# Antibody Fv Design Against a Peptidoglycan-Binding Lysin Domain-Containing Protein

The target is the peptidoglycan-binding lysin domain-containing protein from *Janibacter hoylei*, possibly one domain of it. Residues are numbered sequentially along each chain shown. Binder residues carry the prefix H: (heavy chain) or L: (light chain), and target residues carry none.

Target: MVRRGDSLWSIVRAQLGPGATDAEIADAWPRWHAANARRVGPDPHLLLPGTRLVPPTDRHEPGTSPTTKGTP

Starting binder, the first reference: VH: EVQLVESGGSVVQPGRALRLSCAASGISLLLTWMYWVRQAPGKGLEWLGVITGRHGITYYADSVKGRFTISRDNSKNTLYLQMNSLRIEDTAVYYCAKADFTSSSGRIFLDVWGQGTTVTVSS VL: QSVLTQPRSVSGSPGQSVTISCTGTSSDVRLYDYLSWYQQHPGKAPKFMIYDVSKRASGVPDRFSGSKSGNTASLIISGLQAEDEADYYCSSTSRNFKQVFGGGTQLTVL

Every structure and every outcome below was computed with a model; none was measured.

## 1. L:R95D

This mutation replaces a long, positively charged arginine with a short, negatively charged aspartate in CDR-L3, the third binding loop of the light chain. It is predicted to boost binding, by a plain margin.

The model cannot place the starting binder on the target with any certainty, so the old role of L:Arg95 is unknown. With L:Asp95 a usable pose appears, in which the new side chain rests against Pro42. It also lies near Asp43, and two negative charges close together should repel. The visible contacts therefore don't explain the gain. L:R95D is carried forward into the reference.

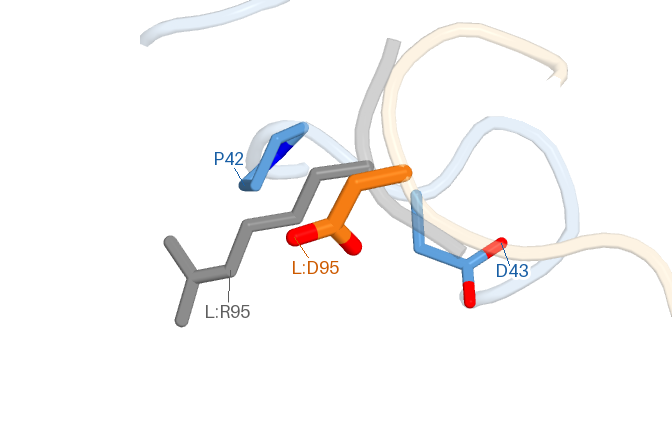
L:R95D, with the old side chain in gray, the new one in orange and the target's Pro42 and Asp43 in blue. The close-ups each come from a single predicted structure, whose polar contacts are dashed; the discussion ignores those that don't recur across predictions.

## 2. L:N96Y

Next door in CDR-L3, this mutation exchanges a small polar asparagine for a large aromatic tyrosine. Computed binding goes down, and by a lot.

In the reference, L:Asn96 holds the target through its backbone, which hydrogen-bonds with the backbone of Pro42. With tyrosine the model finds no placement it trusts, so there are no new contacts to read. Any residue here has a backbone that could in principle make the same bond, so a likely reason for the loss is the bulk of the ring. The reference keeps L:Asn96.

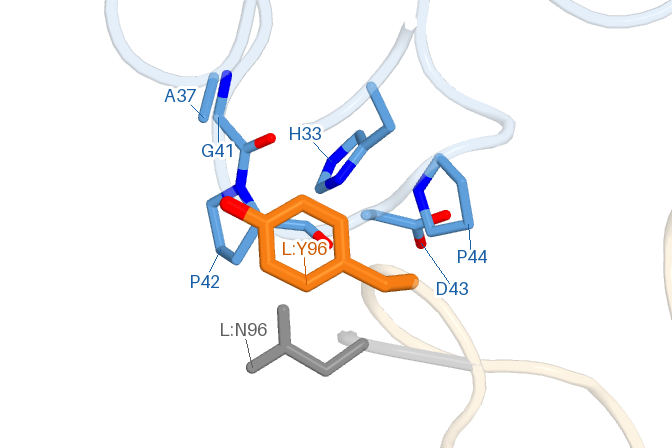
L:N96Y laid onto the earlier design's pose, near His33, Pro42, Asp43 and Pro44 of the target.

## 3. L:N96W

The same position now receives tryptophan, the largest of the natural side chains. The variant scores far below the reference.

What is at stake is again the backbone-to-backbone hydrogen bond between L:Asn96 and Pro42, and again the model loses its grip on the pose. Tyrosine has a hydroxyl group and tryptophan does not, yet both fail in the prediction. That fits the inference that a big aromatic group is hard to accommodate here. L:Asn96 stays.

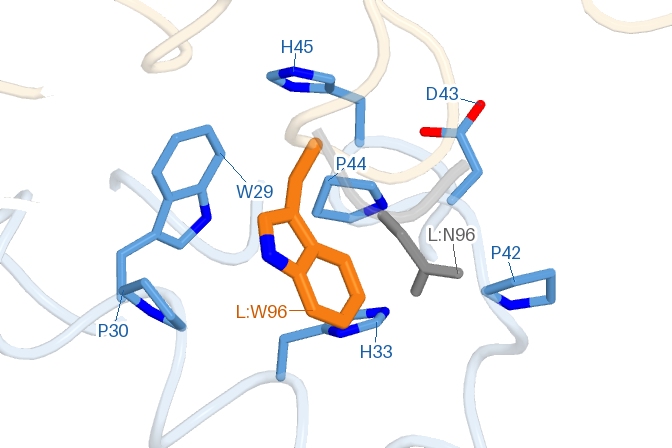
L:N96W laid onto the earlier design's pose, near Trp29, Pro30, Pro42 and His45 of the target.

## 4. L:F97H

One step further along CDR-L3, histidine takes the place of phenylalanine. The variant is expected to be a much weaker binder.

L:Phe97 lies against Trp29, Pro30 and Pro44, a largely nonpolar patch of the target. Once it becomes histidine, no dependable pose remains. Histidine is still aromatic, but it is smaller and more polar, so it probably suits these greasy neighbors less well. The reference retains L:Phe97.

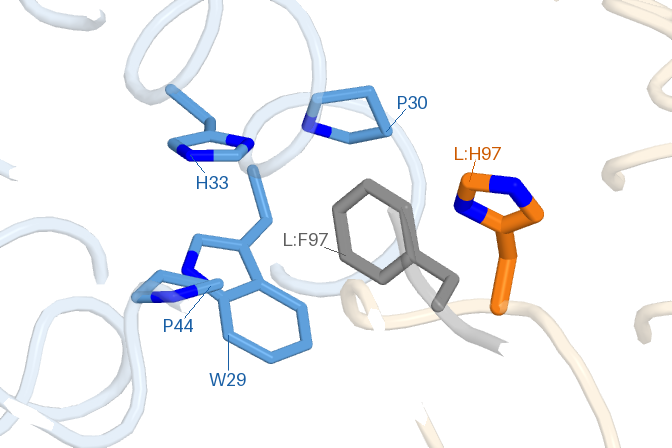
L:F97H, with Trp29, Pro30, His33 and Pro44 of the target.

## 5. H:S103R

This mutation moves to CDR-H3, the third loop of the heavy chain, and turns a small serine into a long, positively charged arginine. It is predicted to be neutral.

H:Ser103 uses its backbone to hydrogen-bond to Trp9 and Arg13, while its side chain hydrogen-bonds to Asp22. H:Arg103 keeps the backbone bonds, forms a salt bridge with Asp22 and adds a side-chain hydrogen bond to the backbone of Ala20. Against this, its positive charge comes near Arg13, and elsewhere in the loop H:Asp100 now sits close to the like-charged Asp22. The attractive and repulsive contacts may roughly cancel. With no gain, the mutation is not carried forward.

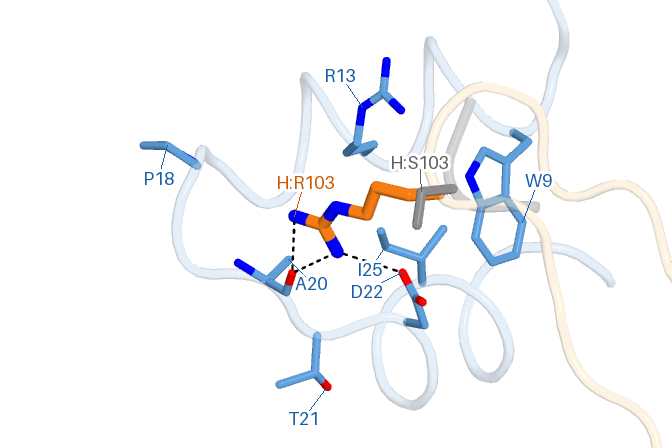
H:S103R, with Trp9, Arg13, Ala20 and Asp22 among the target residues drawn.

## 6. H:G106A

Here a glycine in CDR-H3 becomes alanine, a change of a single methyl group. It is predicted to be strongly deleterious.

H:Gly106 makes only glancing contact with Trp9, Trp29 and His45. Even so, with alanine in its place the model no longer settles on a confident arrangement. The light contact hides how sensitive the position is: there may simply be little spare room beside the target for any side chain. H:Gly106 is kept.

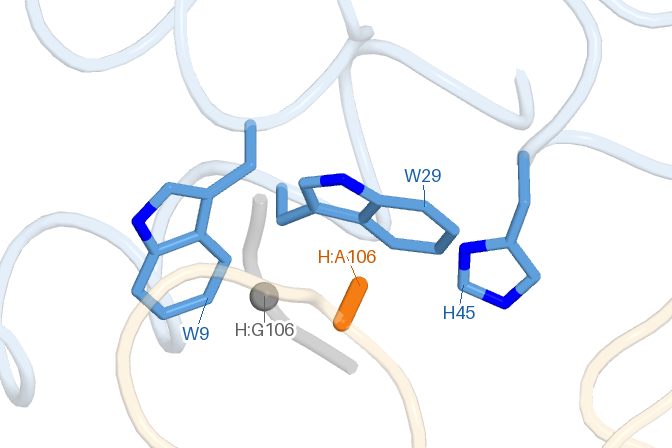
H:G106A, with Trp9, Trp29 and His45 of the target.

## 7. H:R107H

The neighboring arginine is replaced by histidine, which is shorter and less strongly charged. Computed binding stays about level with the reference.

H:Arg107 lies against His45, whereas H:His107 only grazes it. A contact shrinks and the prediction hardly moves, which suggests that this one contributes little. The reference goes on with H:Arg107.

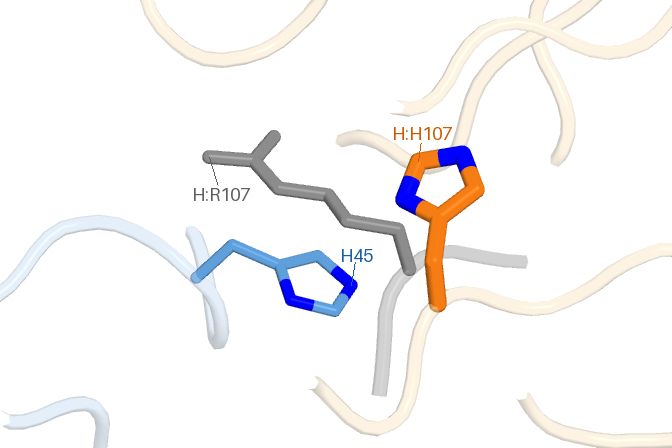
H:R107H, beside His45 of the target.

## 8. H:F101R

Near the start of CDR-H3, a nonpolar phenylalanine gives way to a charged arginine. The mutation is predicted to diminish binding severely.

H:Phe101 nestles among Trp9, Ala26 and Trp29. With arginine there, the model has no pose it can stand behind. A likely reason is that a charged group is poorly matched to such nonpolar surroundings. H:Phe101 remains in the reference.

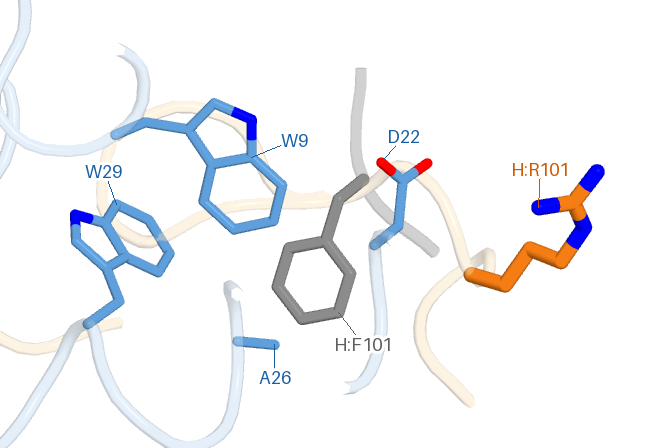
H:F101R laid onto the earlier design's pose, near Trp9, Asp22, Ala26 and Trp29 of the target.

## 9. H:F101N

Asparagine is tried at the same position: polar like arginine, but short and uncharged. This variant too scores far below the reference.

The contacts at risk are the same ones, with Trp9, Ala26 and Trp29, and the trusted pose disappears once more. Since asparagine carries no charge, charge alone cannot account for both results. What the two replacements share is polarity and the lack of an aromatic ring, and either may matter. H:Phe101 stays.

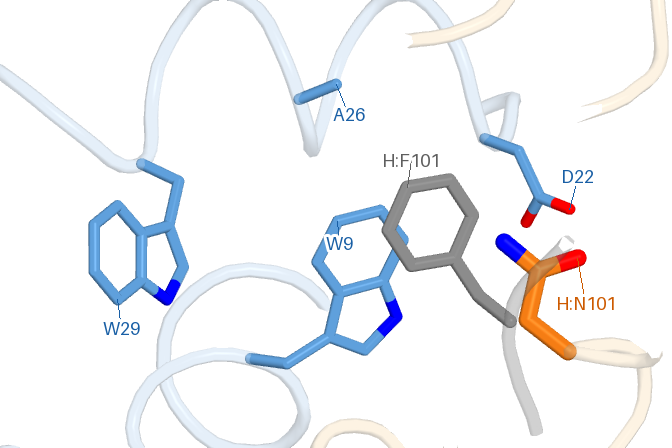
H:F101N, with Trp9, Asp22, Ala26 and Trp29 of the target.

## 10. H:I108F

Toward the end of CDR-H3, isoleucine is exchanged for phenylalanine, one nonpolar side chain for another. The variant is expected to be a weaker binder, by a plain margin.

H:Ile108 rests against Trp29. With phenylalanine the model offers no secure placement. As both side chains are nonpolar, a loss of greasiness is not the obvious cause; the larger, flat ring may fit less well beside Trp29. The reference keeps H:Ile108.

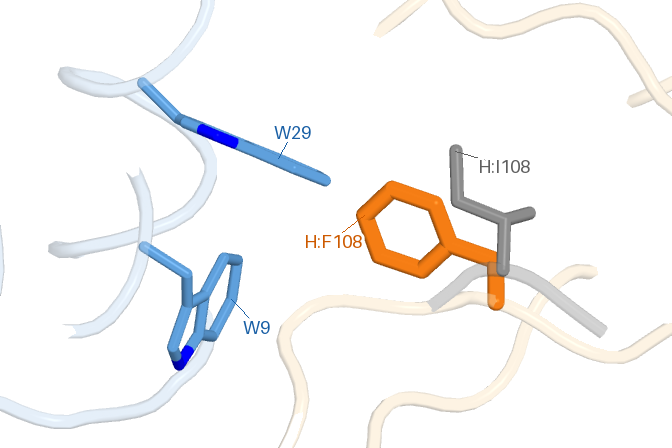
H:I108F, with Trp9 and Trp29 of the target.

## 11. H:G56S

This mutation is in CDR-H2, the second heavy-chain loop, where serine replaces glycine. The prediction is neutral.

Neither H:Gly56 nor H:Ser56 makes a lasting contact with the target. The one recorded difference is at the neighboring H:His55, which no longer leans on Asp27. With so little direct involvement, a flat result is unsurprising, and the reference is unchanged.

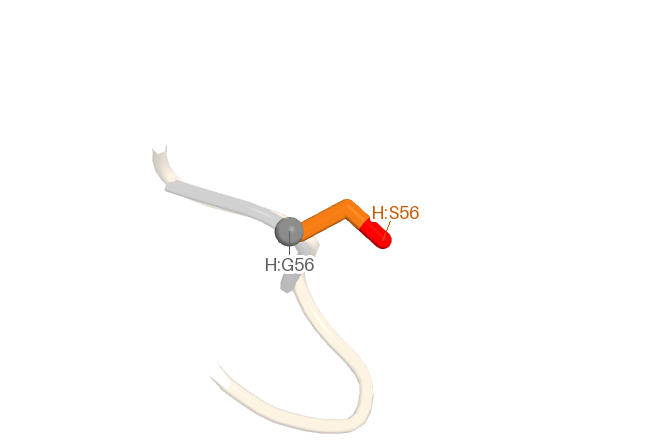
H:G56S, where no target residue lies close enough to be drawn.

## 12. H:R54S and H:S105D

Two mutations arrive together: in CDR-H2 an arginine becomes serine, and in CDR-H3 a serine becomes aspartate. The pair scores plainly above the reference.

H:Arg54 hydrogen-bonds to Asp27 through its backbone. H:Ser54 keeps that bond and adds another from its side chain. In CDR-H3, H:Ser105 skims Ser7, Trp9 and His45, and H:Asp105 does much the same while also reaching Trp29.

The whole pose shifts as well. H:Leu31 now rests against Asp27, H:Trp33 hydrogen-bonds through its side chain to the backbone of Ala26, and H:Thr52 meets Pro30, while H:His55 gives up its contact with Asp27. A small polar serine is a sensible partner for Asp27, but nothing here separates the two mutations, so neither can claim the gain. Both are carried forward.

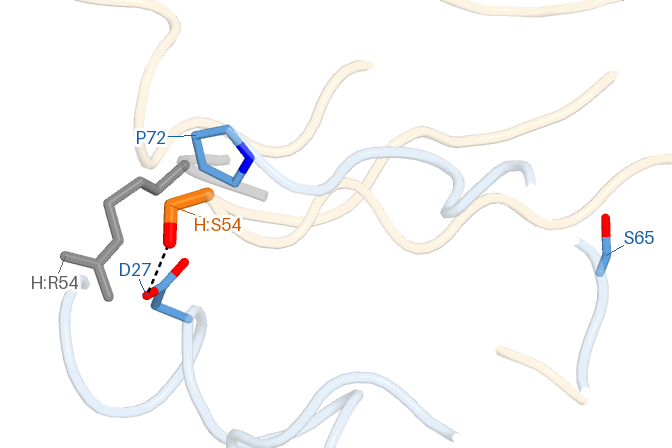
H:R54S from the double variant, with Asp27, Ser65 and Pro72 of the target.

## 13. L:T93D

Back in CDR-L3, a neutral threonine is changed to a negatively charged aspartate. The mutation is predicted to be beneficial, again by a plain margin.

L:Thr93 merely brushes His45. L:Asp93 rests more firmly against it and hydrogen-bonds to it. Histidine can carry a positive charge, so an acidic partner is plausibly a better match than a neutral one. L:T93D joins L:R95D, H:R54S and H:S105D in the reference.

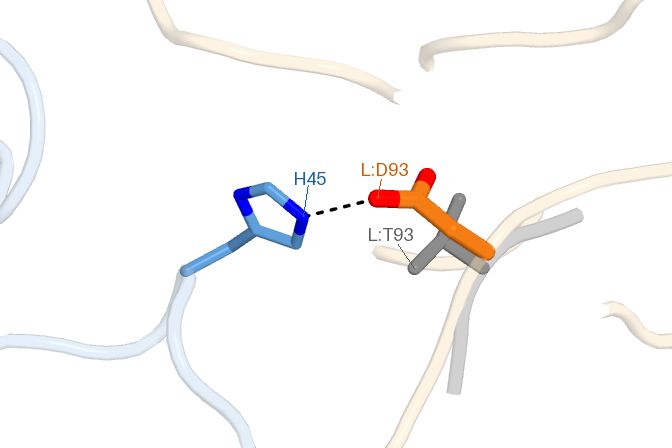
L:T93D, facing His45 of the target.

## 14. H:G106Y

At the CDR-H3 glycine, the replacement is now a full-sized tyrosine. Computed binding falls steeply.

H:Gly106 still has only light contact with Trp9, Trp29 and His45, and the large side chain leaves the model without a credible pose. Alanine, far smaller, also fails here in the prediction, which supports the inference that the position has little room for a side chain. Glycine is retained.

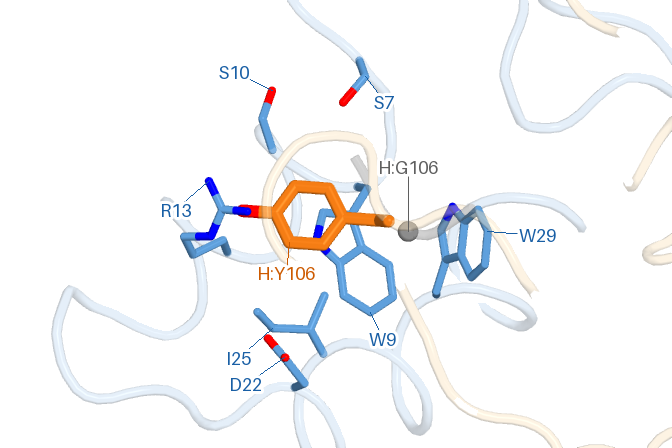
H:G106Y laid onto the earlier design's pose, near Trp9, Arg13, Asp22 and Trp29 of the target.

## 15. H:D105T

This mutation revisits H:105, replacing the carried-forward aspartate with threonine, which is uncharged but still polar. The variant is expected to be a stronger binder than the reference, by a plain margin.

H:Asp105 lightly touches Ser7, Trp9, Arg13 and His45. H:Thr105 touches only Trp9 and His45, just as lightly. Giving up a negative charge near Arg13 might be expected to cost something, so the contacts leave the improvement unexplained. The result does show that aspartate is not the best choice at this position in the model. H:Thr105 enters the reference.

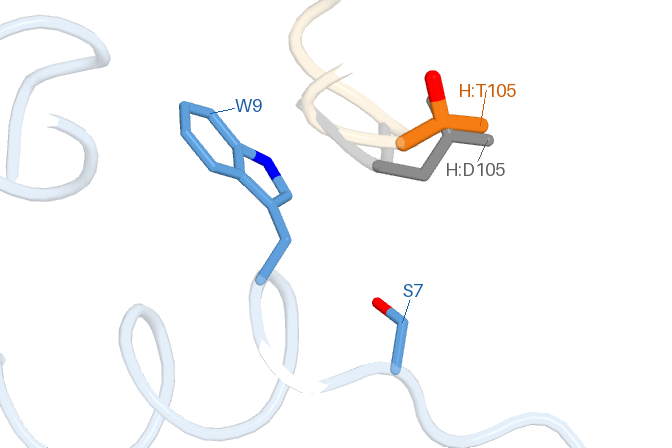
H:D105T, with Ser7 and Trp9 of the target.

## 16. H:H55Y

In CDR-H2, histidine is replaced by the larger aromatic tyrosine. Predicted binding is about the same.

H:His55 rests against Arg31. H:Tyr55 does so too, while adding a hydrogen bond to Arg31 and a contact with Pro66. The longer list of contacts brings no computed benefit, and they don't show why. It is a useful reminder that more contacts need not mean a better prediction. H:His55 stays in the reference.

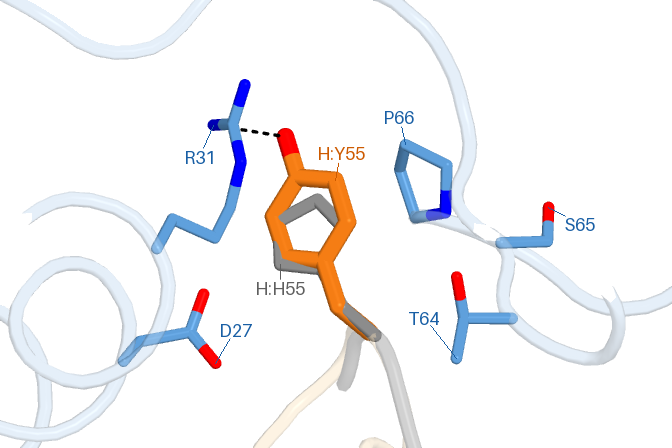
H:H55Y, with the old binder laid onto the new pose, near Asp27, Arg31 and Pro66 of the target.

## 17. H:T52M and L:N96H

This double variant puts methionine in place of threonine in CDR-H2 and histidine in place of asparagine in CDR-L3. It is predicted to be strongly deleterious.

H:Thr52 rests against Pro30, and so does H:Met52. The change at L:96 is more visible: the backbone bond with Pro42 is gone, and L:His96 instead lies against Trp9, Trp29 and His45, with a hydrogen bond to His45. H:Arg107 and the backbone of L:Asp93 also gain hydrogen bonds to His45.

Meanwhile, H:Phe101 and H:Ile108 both lose their contact with Trp29, and H:Leu31 leaves Asp27. The new bonds at His45 apparently don't make up for these losses. The blame can't be divided between the two mutations, and neither is carried forward.

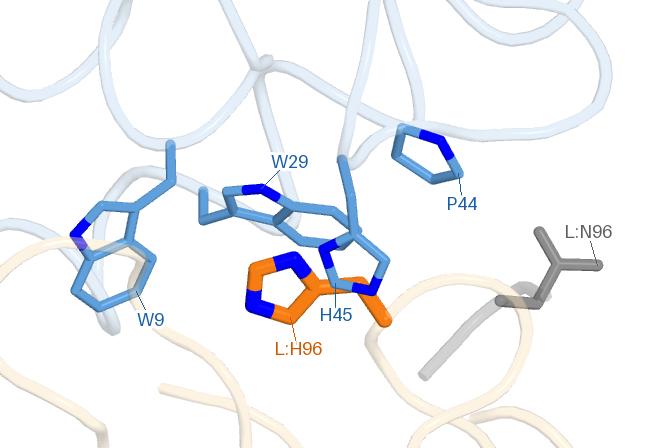
L:N96H from the double variant, with the old binder laid onto the new pose, near Trp9, Trp29, Pro44 and His45 of the target.

## 18. L:D93N

Asparagine replaces the aspartate at L:93, keeping a similar size but removing the negative charge. The variant scores far below the reference.

L:Asp93 hydrogen-bonds to His45. L:Asn93 still rests against that histidine, but its hydrogen bond is lost. Two others appear nearby, from the backbone of H:Gly106 and from the side chain of H:Arg107, both to His45, and they don't rescue the prediction. The missing negative charge is a likely reason, in keeping with the gain when aspartate replaced the neutral threonine. L:Asp93 stays.

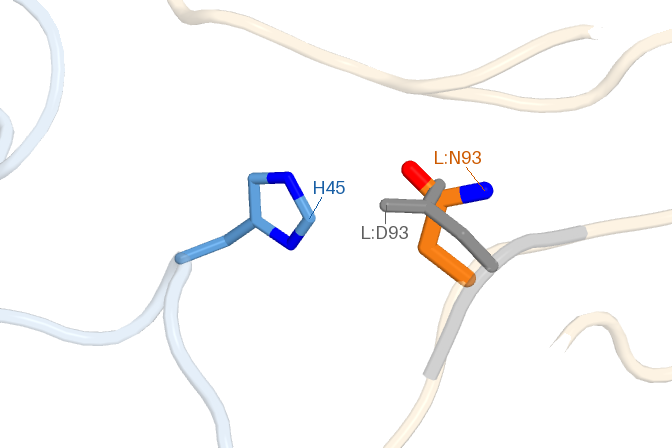
L:D93N, facing His45 of the target.

## The best design overall

The best design is the reference established by H:D105T. Relative to the starting binder it carries L:R95D, L:T93D, H:R54S and H:S105T, the last reached by way of aspartate. It is predicted to bind far better than the starting binder, though the model is only moderately confident in its interface.

Final binder: VH: EVQLVESGGSVVQPGRALRLSCAASGISLLLTWMYWVRQAPGKGLEWLGVITGSHGITYYADSVKGRFTISRDNSKNTLYLQMNSLRIEDTAVYYCAKADFTSSTGRIFLDVWGQGTTVTVSS VL: QSVLTQPRSVSGSPGQSVTISCTGTSSDVRLYDYLSWYQQHPGKAPKFMIYDVSKRASGVPDRFSGSKSGNTASLIISGLQAEDEADYYCSSDSDNFKQVFGGGTQLTVL

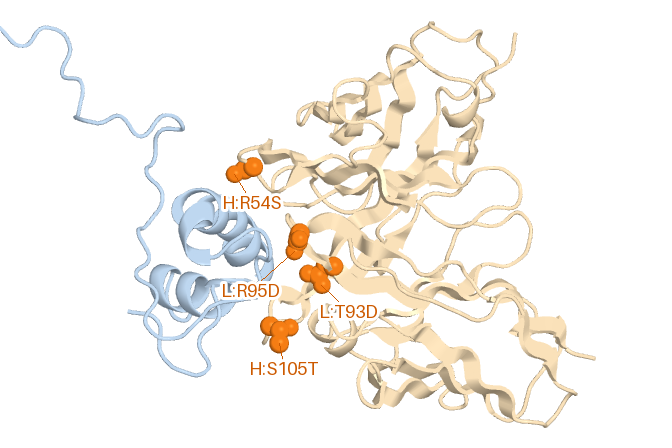
The whole final complex, with the target in pale blue, the binder in pale orange and the side chains that differ from the start as orange spheres.

## What this target wants from a binder

The predictions favor a nonpolar core around Trp9, Ala26, Trp29 and Pro30. H:101 calls for phenylalanine, since both polar replacements fail badly. L:97 also favors phenylalanine over histidine. H:108 prefers isoleucine to the bulkier phenylalanine, so being nonpolar is not enough; shape seems to count too.

Around this core, small and well-matched polar groups do best. L:93 favors aspartate facing His45, ahead of both threonine and asparagine. Serine at H:54 makes good contacts with Asp27, but its benefit was seen only alongside a second mutation. H:105 favors threonine over aspartate, for reasons the contacts don't reveal. L:95 favors aspartate over arginine, despite the nearby Asp43.

Two positions warn against bulk. H:106 should remain glycine, as even alanine is predicted to be costly. L:96 should remain asparagine: tyrosine and tryptophan both fail, and histidine fails in company with H:T52M, so its own share is uncertain.

Other positions are more forgiving. Arginine at H:103, histidine at H:107, tyrosine at H:55 and serine at H:56 all leave the prediction about where it was. Some contacts in the final model were never tested by mutation, among them the salt bridge from L:Arg30 to Asp43 and the contacts of H:Trp33 with Ala26, Trp29 and Pro30. They look worth preserving, but their importance remains an open question.